A nanobody against a bacterial DUF2249 domain-containing protein

Target, the DUF2249 domain-containing protein: MSARDQAAVVVDARQMEPPEPFVKTMEGLDELKDGEKLLLMLYREPHPLYRTLALNGYTYRASTEPDGTVEILIWKAV

Starting nanobody: QVQLVESGGGLVQPGRSLRLSCAASGYSIRYAYMAWYRQAPGKQRELVASIFPFGSTDYADSVKGRFTISRDNGKNTVYLQMNSLKPEDTAVYYCNVFDSPYWGQGTQVTVSS

Modelled complex:
Amino acid sequence: MSARDQAAVVVDARQMEPPEPFVKTMEGLDELKDGEKLLLMLYREPHPLYRTLALNGYTYRASTEPDGTVEILIWKAV
Amino acid sequence: QVQLVESGGGLVQPGRSLRLSCAASGYSIRYAYMAWYRQAPGKQRELVASIFPFGSTDYADSVKGRFTISRDNGKNTVYLQMNSLKPEDTAVYYCNVFDSPYWGQGTQVTVSS
């Protein structure tokens, strides 16, 4: 089951300029329903984002596709 | 386009207080990671305080207990309340939004007798 099949919300940040990728991701997370996941797509791993996720009780799973897309599936930790 | 304007700096005596403001335009700060940095002459820019979406904050050890970062979403403004100021707090203070490479002019804070 792909990350895209698991996500209720997709933020495709590959064409976004800073700070939009971070802002749109946080907006999407604030709107998630219980049990839902958000997929973030971008071209480089956003290590500073991970601290924000941890502080707010989110967990994530990241992978890199052959085309260089970093996919980050994000959900509320149980 | 993100624009950030710092204000509220000045010359103050040690032990006094200042409140800095960072007015944002072009986007809402509600979901932004906002931070204050400072740069003293001859030193690297350093992180002073940060405020995360949903309210969490973090501070450099040198300012803990003296400085408070806060956010007013209605005014789209971030504040830095600086109490018990010391000469070593003298610097240009900048606010910035994560992940932006762009910096404004900053606001000068000078703490001197």
């Amino acid at each position: 089951m792909s990350a895209r099949d698991q996500a209720a919300v997709v933020v495709d940040a590959r064409q976004m300029e800073p700070p939009e990728p971070f802002v749109k991701t946080m907006e999407g997370l604030d709107e998630l329903k219980d049990g839902e996941k958000l997929l973030l797509m971008l071209y480089r791993e956003p290590h500073p984002l991970y601290r924000t996720l941890a502080l707010n009780g989110y967990t994530y799973r990241a992978s890199t596709e052959p085309d260089g897309t970093v996919e980050i599936l994000i959900w509320k930790a149980v | 386009q993100v624009q950030l304007v710092e204000s509220g700096g000045g010359l103050v005596q040690p032990g006094r207080s200042l409140r800095l403001s960072c007015a944002a335009s072009g986007y809402s700060i509600r979901y932004a990671y906002m931070a204050w940095y400072r740069q003293a002459p001859g030193k690297q820019r350093e992180l002073v305080a940060s405020i995360f979406p949903f309210g969490s904050t973090d501070y450099a050890d040198s300012v803990k207990g003296r400085f408070t970062i806060s956010r007013d979403n209605g005014k789209n403004t971030v504040y830095l309340q600086m109490n018990s100021l010391k000469p070593e707090d003298t610097a240009v203070y900048y606010c910035n939004v994560f992940d932006s490479p762009y910096w404004g002019q900053g606001t000068q804070v000078t703490v001197s007798s």

The site was largely helical. The target offered a nonpolar surface built from Pro18, Pro19, Phe22, Val23, Met26, Pro48 and Leu55, alongside polar groups that included Glu27, Asp30, Arg51, Thr52 and Asn56. The nanobody met it with all three of its binding loops, CDR1, CDR2 and CDR3. Residues are numbered sequentially along each chain, without an antibody scheme. All structures and binding effects were computed, not measured, and may be mistaken.

1. The first swap was D99Y, in CDR3, where the aspartate lay against target Pro18 and formed a salt bridge with Arg44. Computed binding went up, and the variant became the parent sequence, the basis for further swaps. Tyr99 rested on target Phe22 and Pro48 and hydrogen-bonded to the Pro48 backbone. Binder Phe52 traded target Leu55 for Phe22, Met26 and Asn56, while binder Phe54 and Phe98 lost target Asn56 and Pro48, respectively. In this setting, the added nonpolar contact may have outweighed the lost salt bridge.

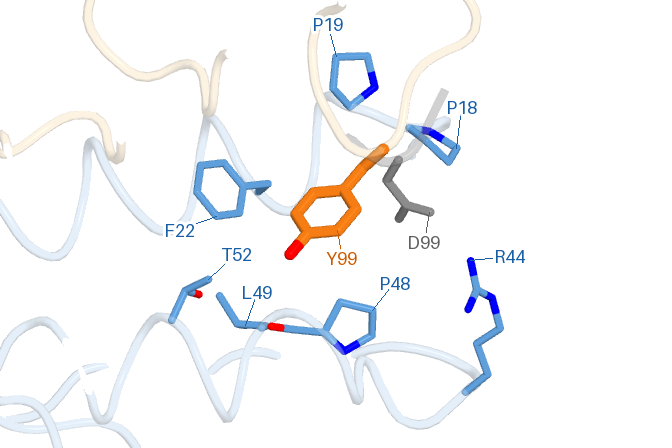
D99Y, with the old side chain in gray, the new one in orange, and target residues including Pro18, Phe22, Arg44 and Pro48 in blue. Only one of the repeated predictions is pictured each time, with dashes for its possible hydrogen bonds; the description keeps to bonds found in a majority of the models.

2. S100Y put a large ring in place of a CDR3 serine that sat against target Pro19. Predicted affinity fell sharply. The variant had no reliable binding geometry, so its contacts were unknown; the space beside the proline may have been too small for tyrosine.

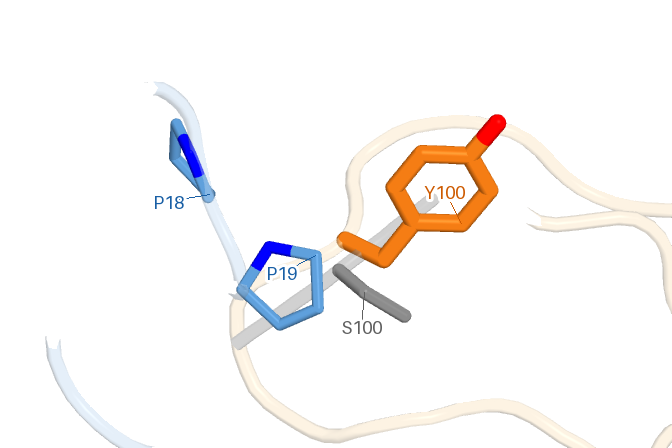
S100Y beside target Pro18 and Pro19.

3. P53L replaced the CDR2 proline that contacted target Phe22 and Met26. The modelled interface deteriorated severely, and the nanobody could not be placed with confidence. Leucine is also nonpolar, which suggested that proline's compact shape or its restraint on the backbone mattered.

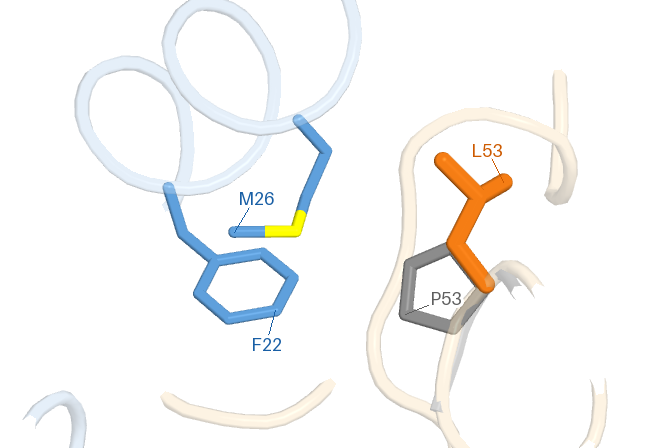
P53L, overlaid on the parent's pose, near target Phe22 and Met26.

4. Y99M/S100I made two CDR3 positions aliphatic. Tyr99 had touched target Phe22 and Pro48, and Ser100 had touched Pro19. This variant was far inferior by the score and gave no dependable complex. Loss of the tyrosine's hydrogen bond or crowding by the branched isoleucine could have been responsible.

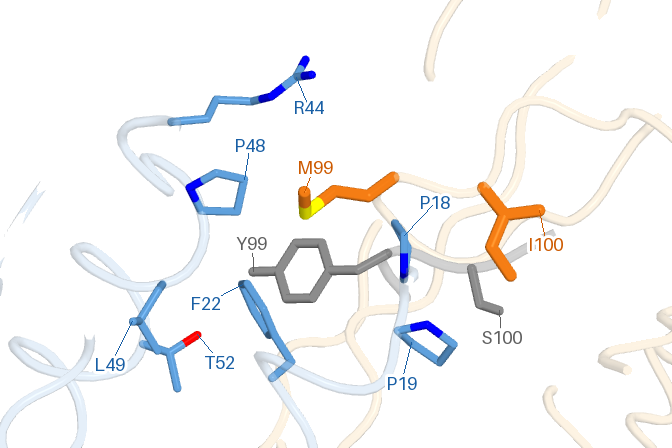
Y99M/S100I with target Pro18, Pro19, Phe22 and Pro48.

5. Y31L altered a CDR1 tyrosine that spanned target Val23, Met26, Glu27 and Asp30 and hydrogen-bonded to Asp30. Computed binding went down steeply, leaving the orientation uncertain. Leucine probably could replace neither the broad ring lying along the helix nor the hydroxyl that reached the carboxylate.

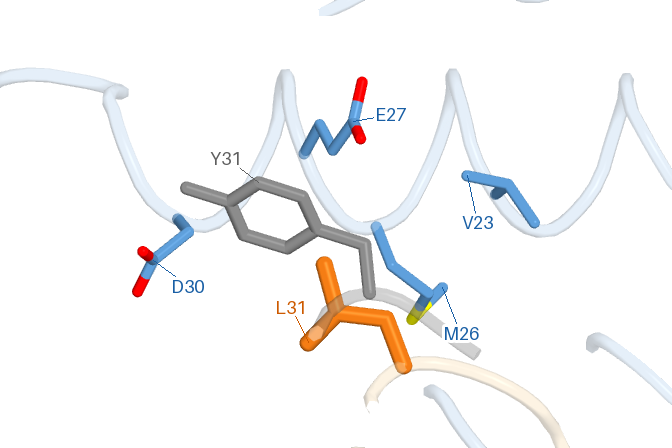
Y31L against target Val23, Met26, Glu27 and Asp30.

6. A32Y enlarged the neighboring alanine, which only grazed target Phe22 and Val23. A large fall in predicted affinity followed, with no credible bound arrangement. Light contact need not mean spare room: the ring may have collided with the helix or distorted CDR1.

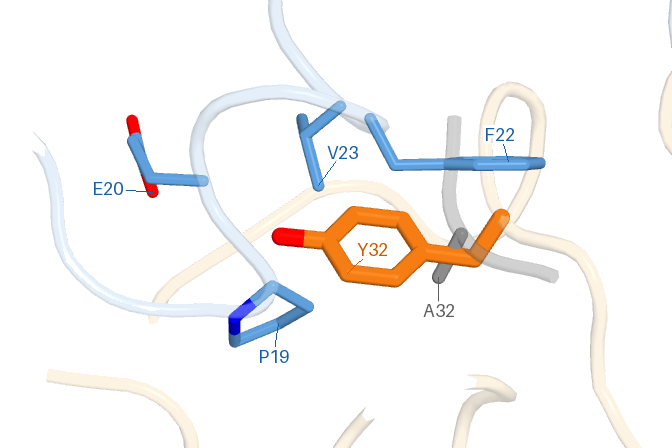
A32Y near target Pro19, Glu20, Phe22 and Val23.

7. P53Y/F54Y placed two tyrosines in CDR2. Pro53 had met target Phe22 and Met26, while Phe54 had met Met26, Asp30 and Tyr58. The modelled interface deteriorated greatly, and no contacts could be trusted. Losing the proline was a plausible cause, given P53L, although the added hydroxyl at position 54 could also have contributed.

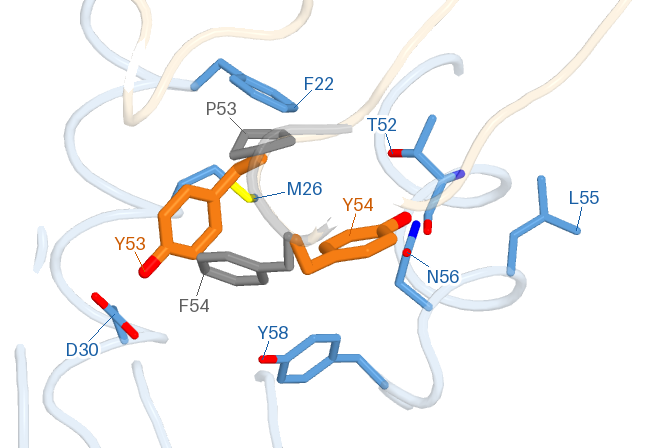
P53Y/F54Y, overlaid on the parent's pose, with target Phe22, Met26, Asp30 and Tyr58.

8. Y31V/F98Y shortened the tyrosine bonded to target Asp30 and added a hydroxyl to a CDR3 phenylalanine that merely brushed target Pro19. By the score the pair was far inferior, and its placement was unresolved. Removal of the Tyr31 side chain might have sufficed, so little could be learned about F98Y.

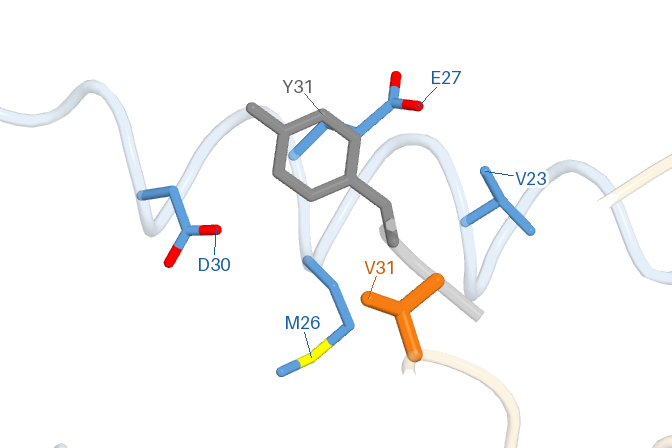
The Y31V swap with target Val23, Met26, Glu27 and Asp30.

9. S56E/D58E introduced two glutamates into CDR2. Binder Ser56 had hydrogen-bonded to target Asn56, whereas binder Asp58 had no persistent partner in this parent sequence. Computed binding went far down, and no convincing complex emerged. A longer, charged side chain may have disrupted the serine's short polar link, but the swaps were not tested apart.

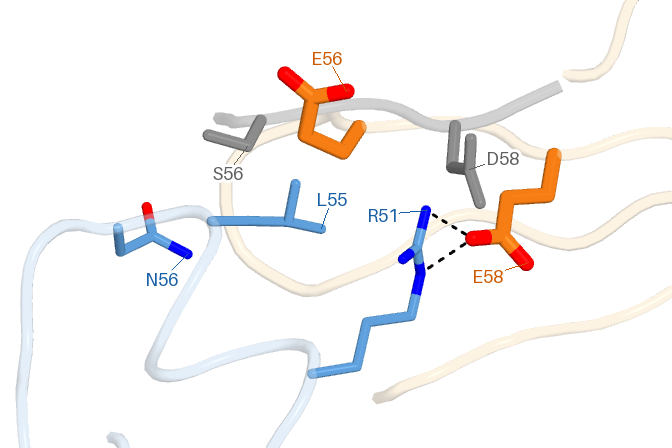
S56E/D58E near target Arg51, Leu55 and Asn56.

10. F54M/Y99I removed two binder rings, the first from target Met26, Asp30 and Tyr58 and the second from target Phe22 and Pro48. Predicted affinity fell heavily, with no settled binding mode. Both replacements were hydrophobic, so nonpolar character alone was apparently insufficient at one or both positions.

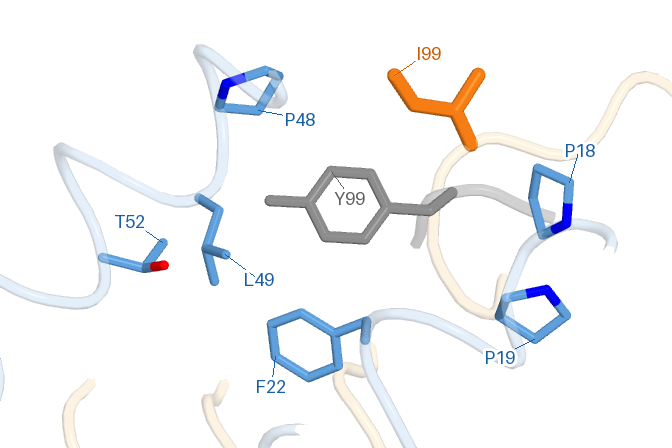
The Y99I swap, overlaid on the parent's pose, with target Pro18, Phe22 and Pro48.

11. F54L changed only the phenylalanine lying against target Met26, Asp30 and Tyr58. The variant proved much inferior by the score and could not be positioned reliably. This single swap suggested that a flat aromatic face fitted among the methionine and tyrosine side chains better than a shorter, branched group.

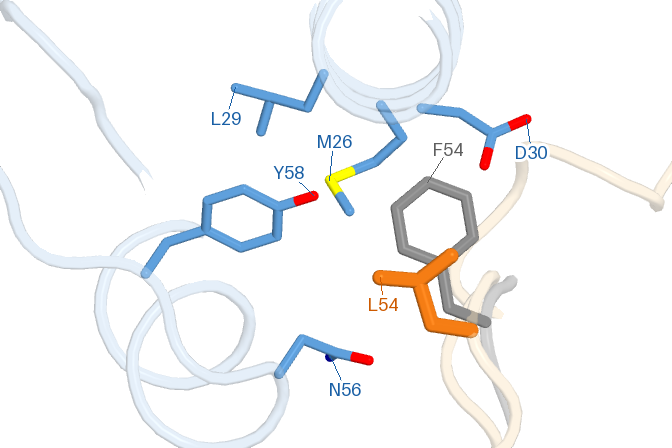
F54L among target Met26, Leu29, Asp30, Asn56 and Tyr58.

12. Y33Q/S56N installed two amides. Binder Tyr33 had leaned on target Phe22 and Thr52, and Ser56 had hydrogen-bonded to target Asn56. The modelled interface improved, and both swaps joined D99Y in the parent sequence. Gln33 retained contact with target Phe22, while the binder's new Asn56 kept the hydrogen bond and also reached target Leu55. Elsewhere, binder Tyr27 gained a hydrogen bond to target Glu20, Phe54 regained target Asn56, and Phe52 withdrew from target Phe22, Met26 and Asn56. The loops may have settled more favorably, though neither swap could be credited alone.

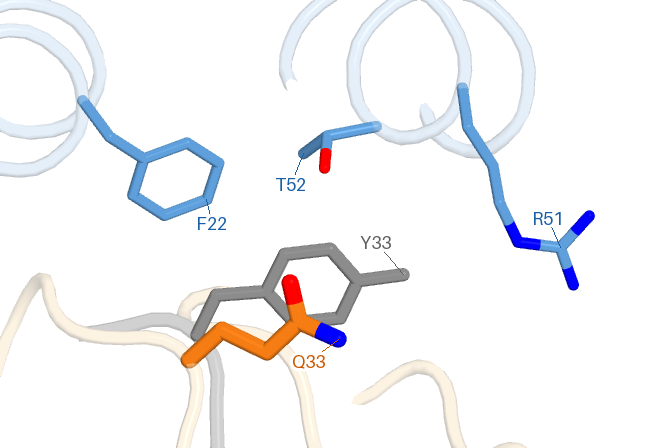
The Y33Q swap with target Phe22, Arg51 and Thr52.

13. Y31R/N56I exchanged the tyrosine lying along target Val23, Met26, Glu27 and Asp30 for a cation, and the asparagine touching target Leu55 and Asn56 for a hydrocarbon side chain. Computed binding went down drastically, and the geometry became uncertain. Any attraction between arginine and the acidic residues seemingly failed to offset the loss of the ring, the amide, or both.

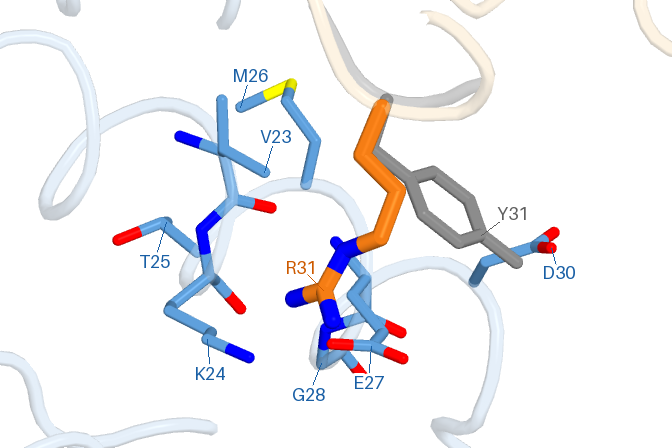
The Y31R swap, overlaid on the parent's pose, with target Val23, Met26, Glu27 and Asp30.

14. Y31N/Y99N replaced two binder tyrosines with short amides. Tyr31 still covered the helix and bonded to target Asp30, while Tyr99 now rested only on target Pro48. Predicted affinity fell a long way, without a trustworthy structure. The earlier swaps at position 31 made that change the likelier cause.

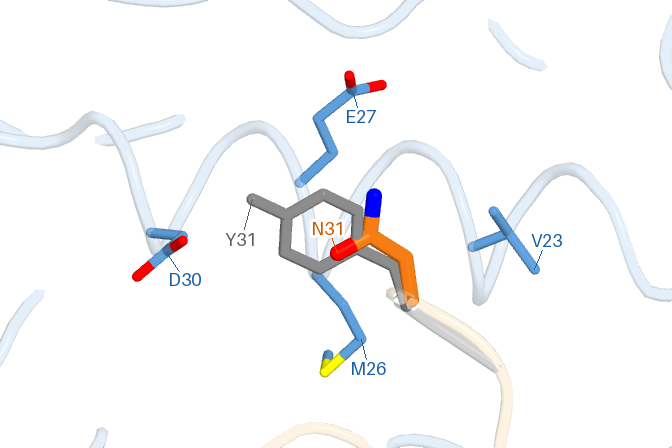
The Y31N swap beside target Val23, Met26, Glu27 and Asp30.

15. F54Y/D58S added a hydroxyl to the ring contacting target Met26, Asp30 and Asn56, and removed an aspartate that in this parent sequence formed a salt bridge with target Arg51. The modelled interface deteriorated badly. Tyr54 hydrogen-bonded to the backbone of target Met26 and still touched Met26 and Asn56, but no longer Asp30; Ser58 scarcely reached Arg51. The lost charge pair, or the cost of burying a hydroxyl, may have exceeded the value of the new bond.

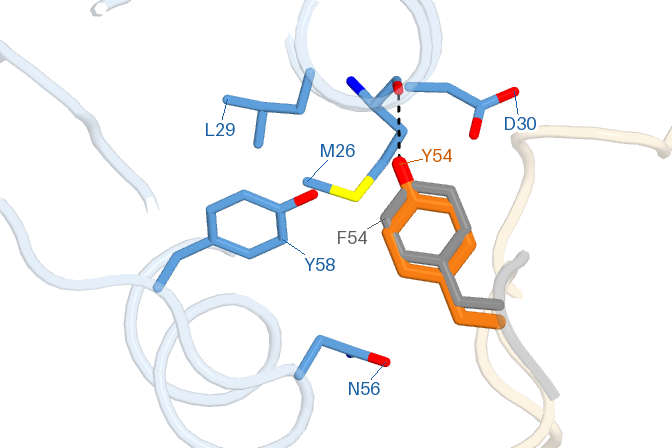
The F54Y swap with target Met26, Asp30, Asn56 and Tyr58.

16. F52N/Y99D replaced the CDR2 ring that lay on target Thr52 and Leu55 and returned Tyr99, then against target Pro48, to the original aspartate. Predicted affinity rose, and both swaps were kept. Asn52 made only glancing contact with target Thr52 and Asn56, and Asp99 again met Pro18, without its former salt bridge. Binder Phe54 left target Asp30 and gained Thr52 and Tyr58. A smaller residue at position 52 may have let that ring seat better, but the contacts did not fully explain the gain or show which swap produced it.

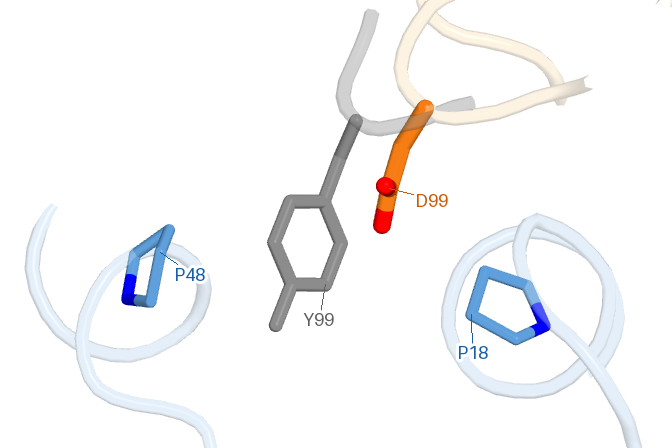
The Y99D swap between target Pro18 and Pro48.

This last variant was the best overall, far superior to the start by the score and with a confidently predicted interface. Because position 99 had reverted, its net changes were Y33Q/F52N/S56N.

Final nanobody: QVQLVESGGGLVQPGRSLRLSCAASGYSIRYAQMAWYRQAPGKQRELVASINPFGNTDYADSVKGRFTISRDNGKNTVYLQMNSLKPEDTAVYYCNVFDSPYWGQGTQVTVSS

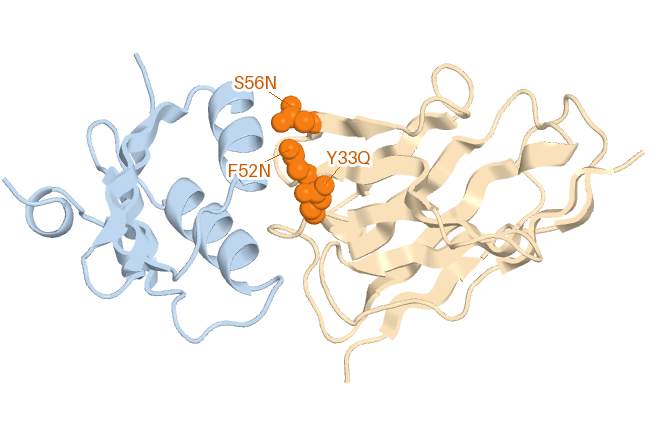
The final complex, with the target in pale blue, the binder in pale orange, and the side chains changed by Y33Q/F52N/S56N as orange spheres.

The predictions favored a core of three binder rings around target Met26. Tyr31 covered the helix and hydrogen-bonded to target Asp30, Pro53 fitted against target Phe22, and Phe54 reached across to target Thr52, Asn56 and Tyr58. Leucine alone at any of these positions sharply lowered computed binding, so shape appeared to matter beyond hydrophobicity.

Around that core, the predictions favored polar side chains, including amides at binder positions 33, 52 and 56, each introduced as part of a pair. Binder Tyr27 and Asn56 hydrogen-bonded to target Glu20 and Asn56, while binder Arg30 and Asp58 formed salt bridges with target Asp30 and Arg51. In CDR3, Val97 and Ser100 lay against target Pro19, and position 99 accepted tyrosine or aspartate in different settings. The models argued against bulky rings at binder positions 32 and 100 and against replacing any of the three core residues. Less certainly, because the evidence came from paired swaps, they also disfavored glutamate or isoleucine at position 56 and loss of the aspartate at position 58.